The target is a Roadblock/LAMTOR2 domain-containing protein from Thermofilum.

Target sequence: MLLSAAGNKARVVVMETALKAVLSRARGFKALAVVRGKKPYVAGELDEGVLYKVDELFAFITSTFKQLKGGSVRVILAEYEGRGLVFVKLGFESYMVALYTDLPLGAAYYEARRMAREIAPLLGVI

Starting binder sequence: SKKSKTKEINFIIELEKPLSKEDLEKLKKVMKEKGLEVVGDREKFFGLEPNIISIVASIIFIS

Backbone model:
Amino acid sequence: MLLSAAGNKARVVVMETALKAVLSRARGFKALAVVRGKKPYVAGELDEGVLYKVDELFAFITSTFKQLKGGSVRVILAEYEGRGLVFVKLGFESYMVALYTDLPLGAAYYEARRMAREIAPLLGVI
Amino acid sequence: SKKSKTKEINFIIELEKPLSKEDLEKLKKVMKEKGLEVVGDREKFFGLEPNIISIVASIIFIS
């Protein structure tokens, strides 16, 4: 009983430590967040206001593509003047958001997908 | 105020299913309604993956 609150804090520390390691290996990425069931885990500078806007944007885009018969959206990358944001669906109610600068568009896309592949198993362990 | 230059956003969107040409045109129309004019696109990209869309859009309005 006493350890359940300590266990939750340990899981947050484990996840955020892993995200920092993933982020440190990702050239050009400045911040990384994973959201599961509306609970964010963050490495680097990515405030909650940005996460809220990303969540709103995702809902809008998902609705739009549903109307267009494209199925679910798996990845969205948006880049403006050398700065970019990448959304990657990880599973039900789970996604990754990453911010990058000064990368070729394709490199940012493939690197974000690589990070997501490293992160997805972590959701099963914690 | 900065009307002298077109501002462009690059999008890569990976979907569960490819869009038809007809649905891609509908997407362009929806984007234009939101102030983003598509000025370049590819129905598929990054090798031979047809479910990946690459779009360049300009921001249409600055009050």

Every structure and every effect on binding described here is a computational prediction, and none has been measured.

We begin with binder mutations F11→Y/E49→Q. F11, in the first strand, rests against target A78, while loop residue E49 only grazes target R113. Predicted affinity is essentially unchanged, so the starting design remains the running best. Y11 keeps the A78 contact, suggesting room for either aromatic ring, and Q49 has no steady partner.

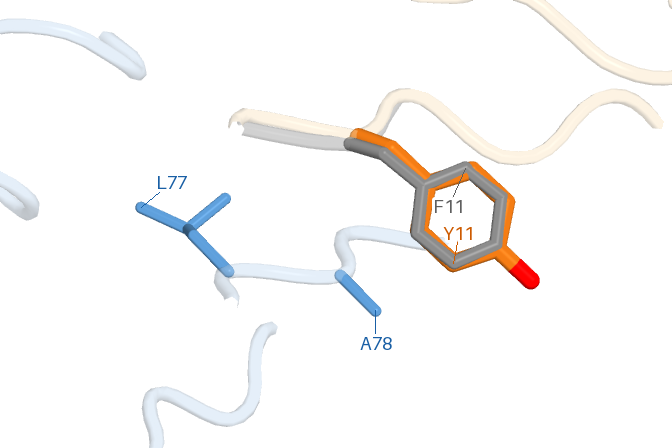
F11→Y beside target L77 and A78, with the old side chain gray, the new one orange and target residues blue. The close-ups each come from a single predicted structure, whose polar contacts are dashed; the text follows the consensus of the predictions, so the two can differ.

Next comes K7→Q/E16→H. Strand residue K7 lies against target Y80. Loop residue E16 touches target G71 and R74 and hydrogen-bonds to the S72 backbone. Predicted affinity falls sharply, and we keep the starting design. Q7 hardly reaches Y80. H16 gains a hydrogen bond to R74 but loses glutamate's side-chain bond to S72. Either loss could matter.

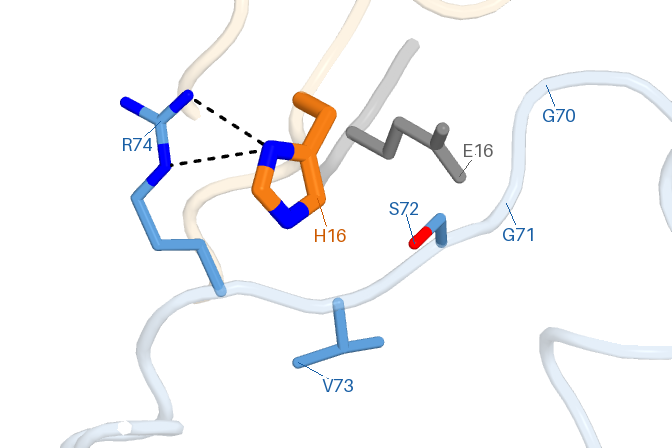
E16→H with target residues G70 through R74.

Now take E14→S/D41→I/S63→I. In the first strand, E14 pairs with the backbone of target R74 and V75, hydrogen-bonds to Y109 and forms a salt bridge with R113. D41, in the second strand, and terminal S63 make no steady target contact. This variant is predicted to bind more tightly and becomes the running best. S14 retains the backbone pairing and the Y109 bond, while binder E49 takes up R113 and also bonds to Y109. The smaller serine may make room for E49, although the isoleucines, both off the interface, could contribute.

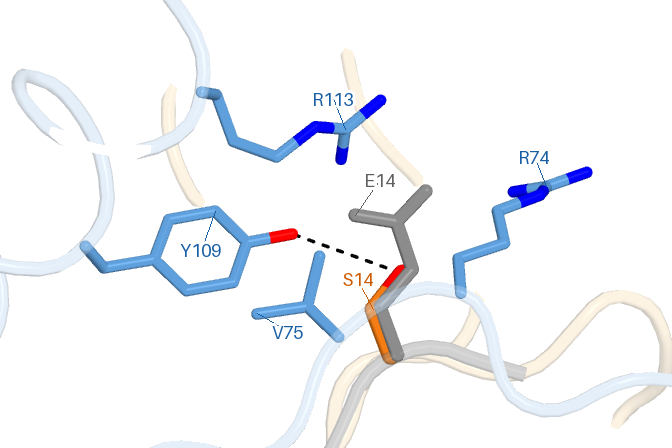
E14→S with target R74, V75, Y109 and R113.

The following step is F11→N/L15→M/K17→Q. F11 contacts target A78, its strand neighbor L15 sits against target F65 and V73, and loop residue K17 makes a backbone hydrogen bond to target G70. Predicted affinity is much lower, and the mutations are dropped. The complex cannot be modelled with confidence, so any explanation is tentative, but altering the hydrophobic side chains may unsettle the pairing strand.

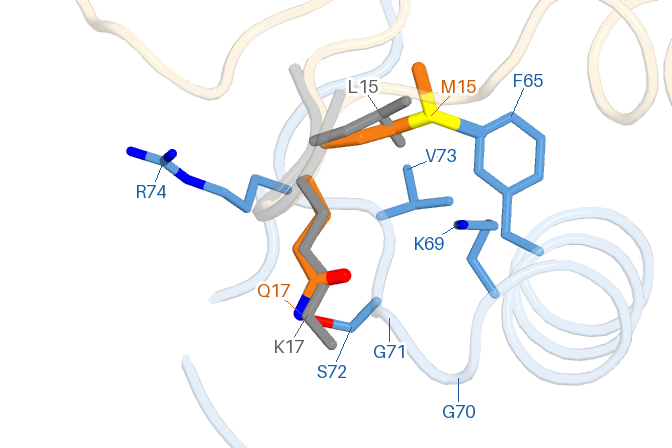
L15→M and K17→Q with target F65 and K69 through R74.

Consider L27→G/E49→D/I52→G. L27, in the binder's helix, nestles against target F65 and L68. E49 engages target Y109 and R113, and I52, in the third strand, also touches Y109. We expect a far weaker binder, so the running best stands. G27 only brushes target T64 and L68, G52 loses contact, and the shorter D49 holds Y109 but not R113. Glycines remove packing surface and can destabilize helices and strands, which plausibly adds to the cost of the lost salt bridge.

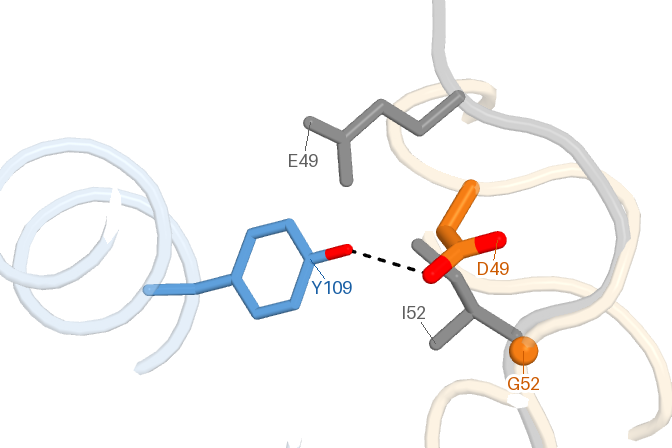
E49→D and I52→G near target Y109, with the old binder laid onto the new pose.

Then we try D23→M/F46→I/I59→F. Helix residue D23 touches target L68, loop residue F46 has no steady contact in this design, and third-strand I59 meets target Y80. Predicted affinity falls, and nothing is carried forward. M23 shifts to target F65, I46 reaches Y109 and Y110, and F59 stays on Y80. However, binder E16 and K17 lose hydrogen bonds to the target's G70–S72 loop, which may outweigh the added hydrophobic contact.

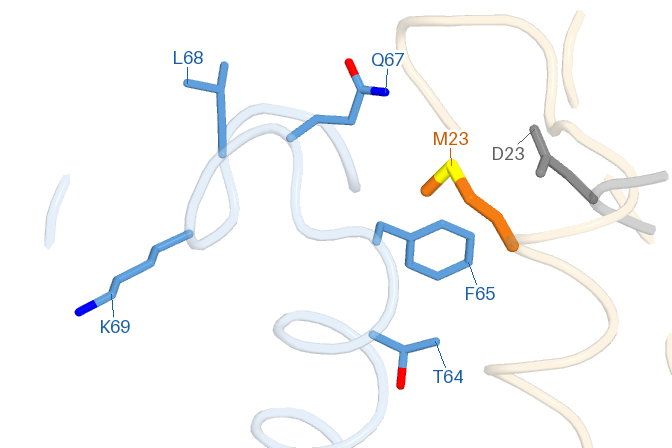
D23→M with target T64, F65, Q67, L68 and K69.

We move to D23→N/K44→I. D23 again starts against target L68, while loop residue K44 is off the interface. Predicted affinity rises, giving a new running best. N23 keeps the contact and adds a hydrogen bond to the L68 backbone. An amide can donate to a backbone carbonyl where a charged aspartate cannot, which is a likely explanation. I44 makes no steady target contact, but its effect is not tested separately.

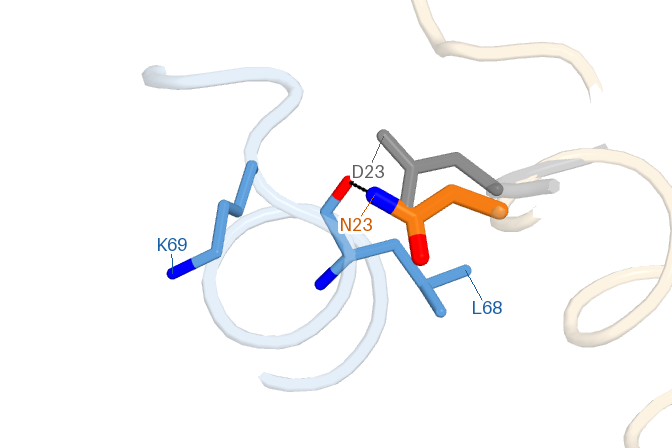
D23→N beside target L68 and K69.

Next is L27→G/V30→F/V38→I. L27 covers target F65 and L68, its helix neighbor V30 skims target T64, and second-strand V38 is away from the target. The variant is predicted to bind much more weakly and is set aside. F30 settles against T64, but G27 loses F65 and scarcely meets L68. Binder K7 also loses a salt bridge to target E81. The missing leucine is a plausible cause, though not an isolated one.

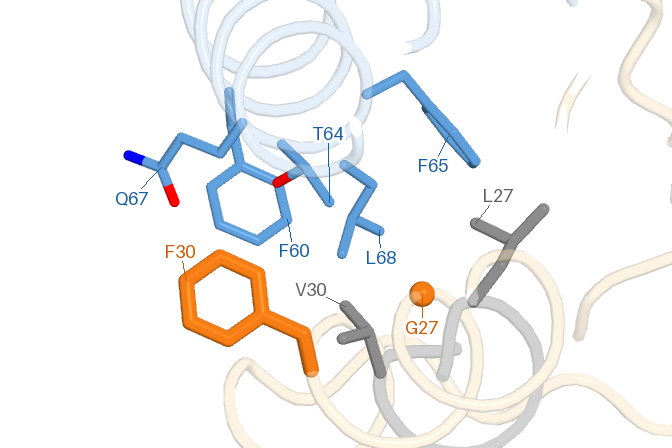
V30→F and L27→G with target F60, T64, F65, Q67 and L68.

Now we pair V30→F/K34→L in the helix, where V30 lightly touches target T64 and K34 lies along target F60. Predicted affinity holds about level, and the running best stays. F30 reaches both F60 and T64, while L34 nearly lets go of F60. One contact may simply replace the other.

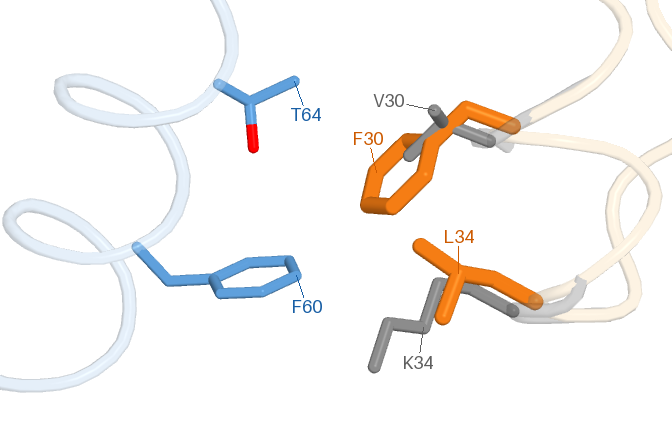
V30→F and K34→L with target F60 and T64.

Another combination is V30→F/R42→L/F45→L. V30 has its faint contact with target T64, and neither strand residue R42 nor loop residue F45 steadily touches the target. Predicted affinity is lower, so we pass it over. F30 again meets target F60 and T64, but binder F46 loses its contact with target G106. Since F30 was tolerated alongside L34, the leucines may be disturbing the support for the F46 loop.

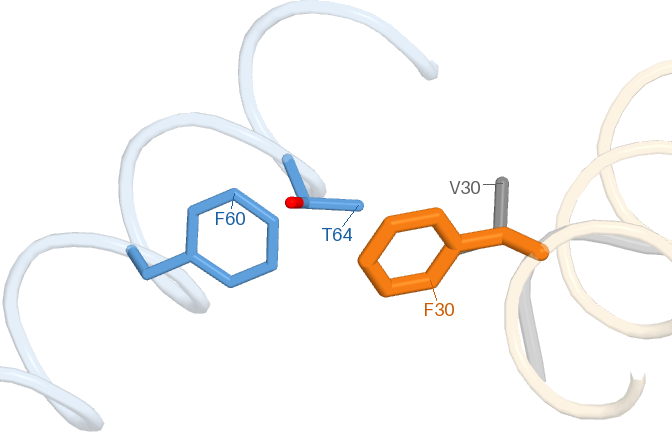
V30→F with target F60 and T64.

We turn to L27→G/I53→K. L27 sits on target F65 and L68, and third-strand I53 has no steady target partner. Predicted affinity drops steeply, leaving the running best in place. G27 retains only a trace of the L68 contact, and binder K7 and I59 lose target E81 and Y80, respectively. Every variant with G27 has fared much worse, which points to the leucine, although K53 might also disrupt the fold.

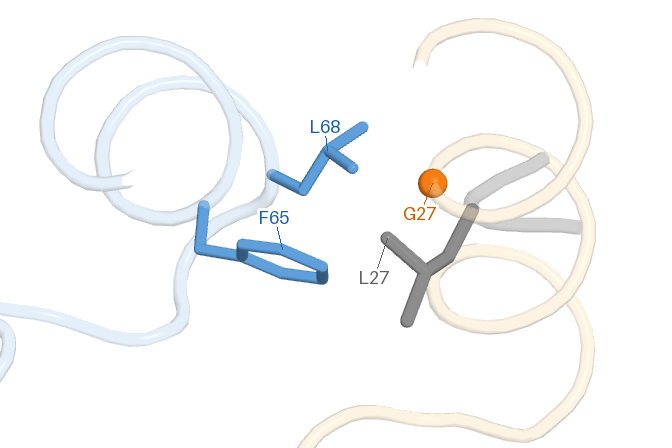
L27→G with target F65 and L68.

Next we have L24→V/V30→F/F45→L. Helix residue L24 and loop residue F45 are off the interface, and V30 just reaches target T64. This is expected to be a weaker binder and is not kept. F30 now touches target T64 and L68, while binder K7 loses its salt bridge and E16 loses target G70 and G71. The smaller side chains at 24 and 45 may alter the binder's internal packing.

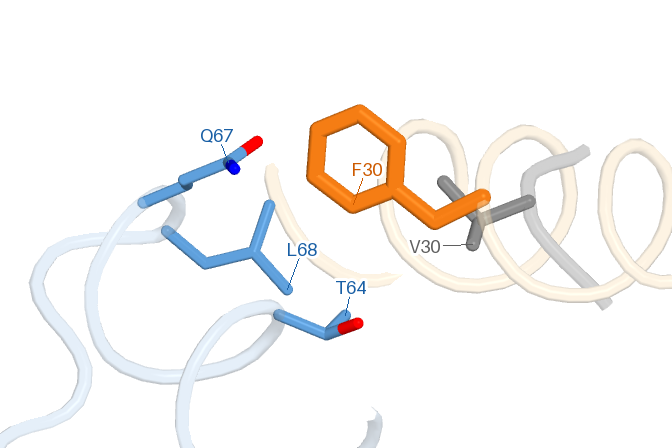
V30→F with target T64, Q67 and L68.

Take L15→F/K26→H/F46→Y. L15 contacts target F65 and V73 and hydrogen-bonds through its backbone to R74. Helix residue K26 touches target L68, and F46 lies against target G106 and Y109. Predicted affinity goes down, so the running best is retained. H26 keeps L68 and Y46 adds target Y110, but F15 holds only V73. A rigid ring may fit this spot less well than leucine.

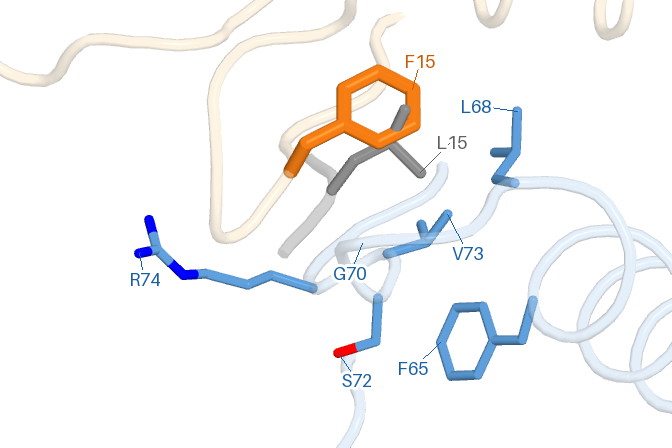
L15→F with target F65, L68, G70, S72, V73 and R74.

Then comes T6→I/I13→V/I52→D. Loop residue T6 has no steady target contact, first-strand I13 leans on target F65, and I52 grazes target Y109. The variant is predicted to bind far more weakly and is discarded. V13 still touches F65. D52 gains a salt bridge to target R74 and a hydrogen bond to Y109, while binder E49 loses its own Y109 bond. As with the earlier glycine, removing isoleucine at 52 may cost hydrophobic packing that polar contacts cannot repay.

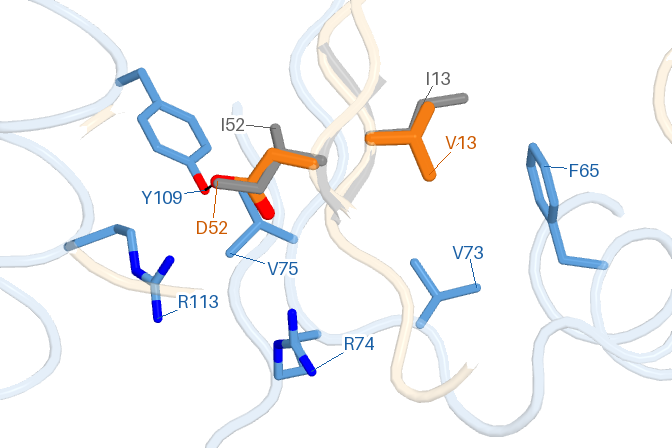
I13→V and I52→D with target F65, V73, R74, V75, Y109 and R113.

Now consider V38→I/R42→L, both in the second strand and neither in steady contact with the target. Predicted affinity is far lower, and the running best carries on. The new side chains also stay off the interface, yet binder N10 and I12 lose target L105, and E16 loses its bond to target G70. The effect is presumably indirect, and the contacts do not explain its size.

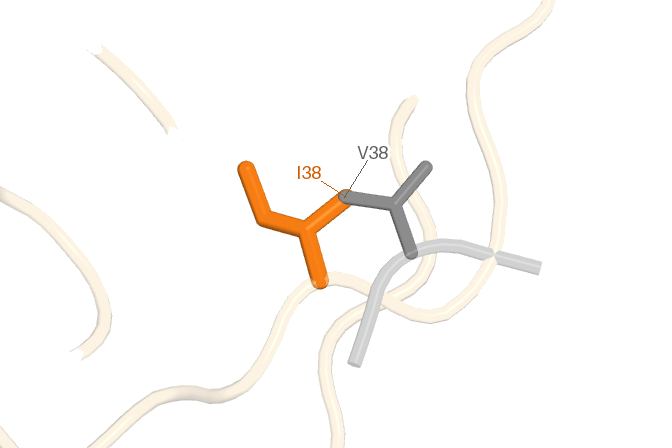
V38→I, with no target residue close enough to be drawn.

We come to E16→Y/N51→S/I59→V. E16 hydrogen-bonds to target G70 and S72, loop residue N51 brushes target R74, and I59 contacts target Y80. We expect a much weaker binder and keep the running best. Y16 lies against S72 and R74 without those hydrogen bonds, binder K17 loses its G70 bond, and S51 and V59 lose contact. Together with the histidine result, this suggests that a ring at 16 suits the target loop poorly.

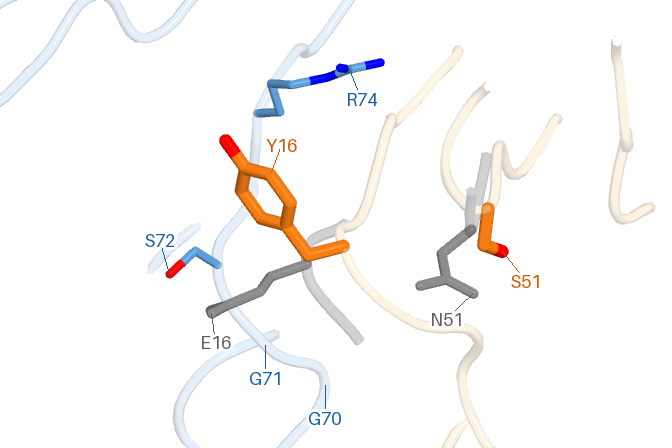
E16→Y and N51→S with target G70, G71, S72 and R74.

The best design overall carries E14→S/D23→N/D41→I/K44→I/S63→I. Its modelled interface is confident, and it is predicted to bind much more tightly than the starting design.

Final binder sequence: SKKSKTKEINFIISLEKPLSKENLEKLKKVMKEKGLEVVGIREIFFGLEPNIISIVASIIFII

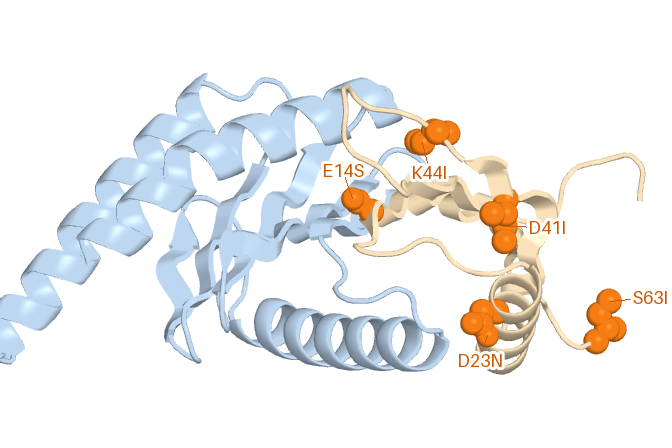
The final complex, with the target pale blue, the binder pale orange and side chains that differ from the start as orange spheres.

So what does this target want? The predictions favor a binder strand that pairs, through positions 10, 12 and 14, with the backbone of the target's R74–E79 edge. Hydrophobic side chains flank that pairing: an aromatic at 11 over target A78, isoleucine at 12 against L77, L105 and Y109, and I13, L15, L19 and L27 around target F65, with the last two also covering L68.

Around this center, the predictions favor glutamate at 16, with the backbone of 17, holding the target's G70–S72 loop, and asparagine at 23 bonding to the L68 backbone. Serine at 14 goes with glutamate at 49 reaching target R74, Y109 and R113. Binder K7 and I59 hold the region of target Y80 and E81, and F46 covers target G106 and Y109.

They disfavor variants with glycine at 27, rings at 15 or 16, or glycine or aspartate at 52, and they show no net gain from phenylalanine at 30. Because mutations came in groups, these preferences are inferences. Positions off the interface, such as 38, 42 and 45, also call for care, since predicted affinity can fall even when no contacting residue is mutated.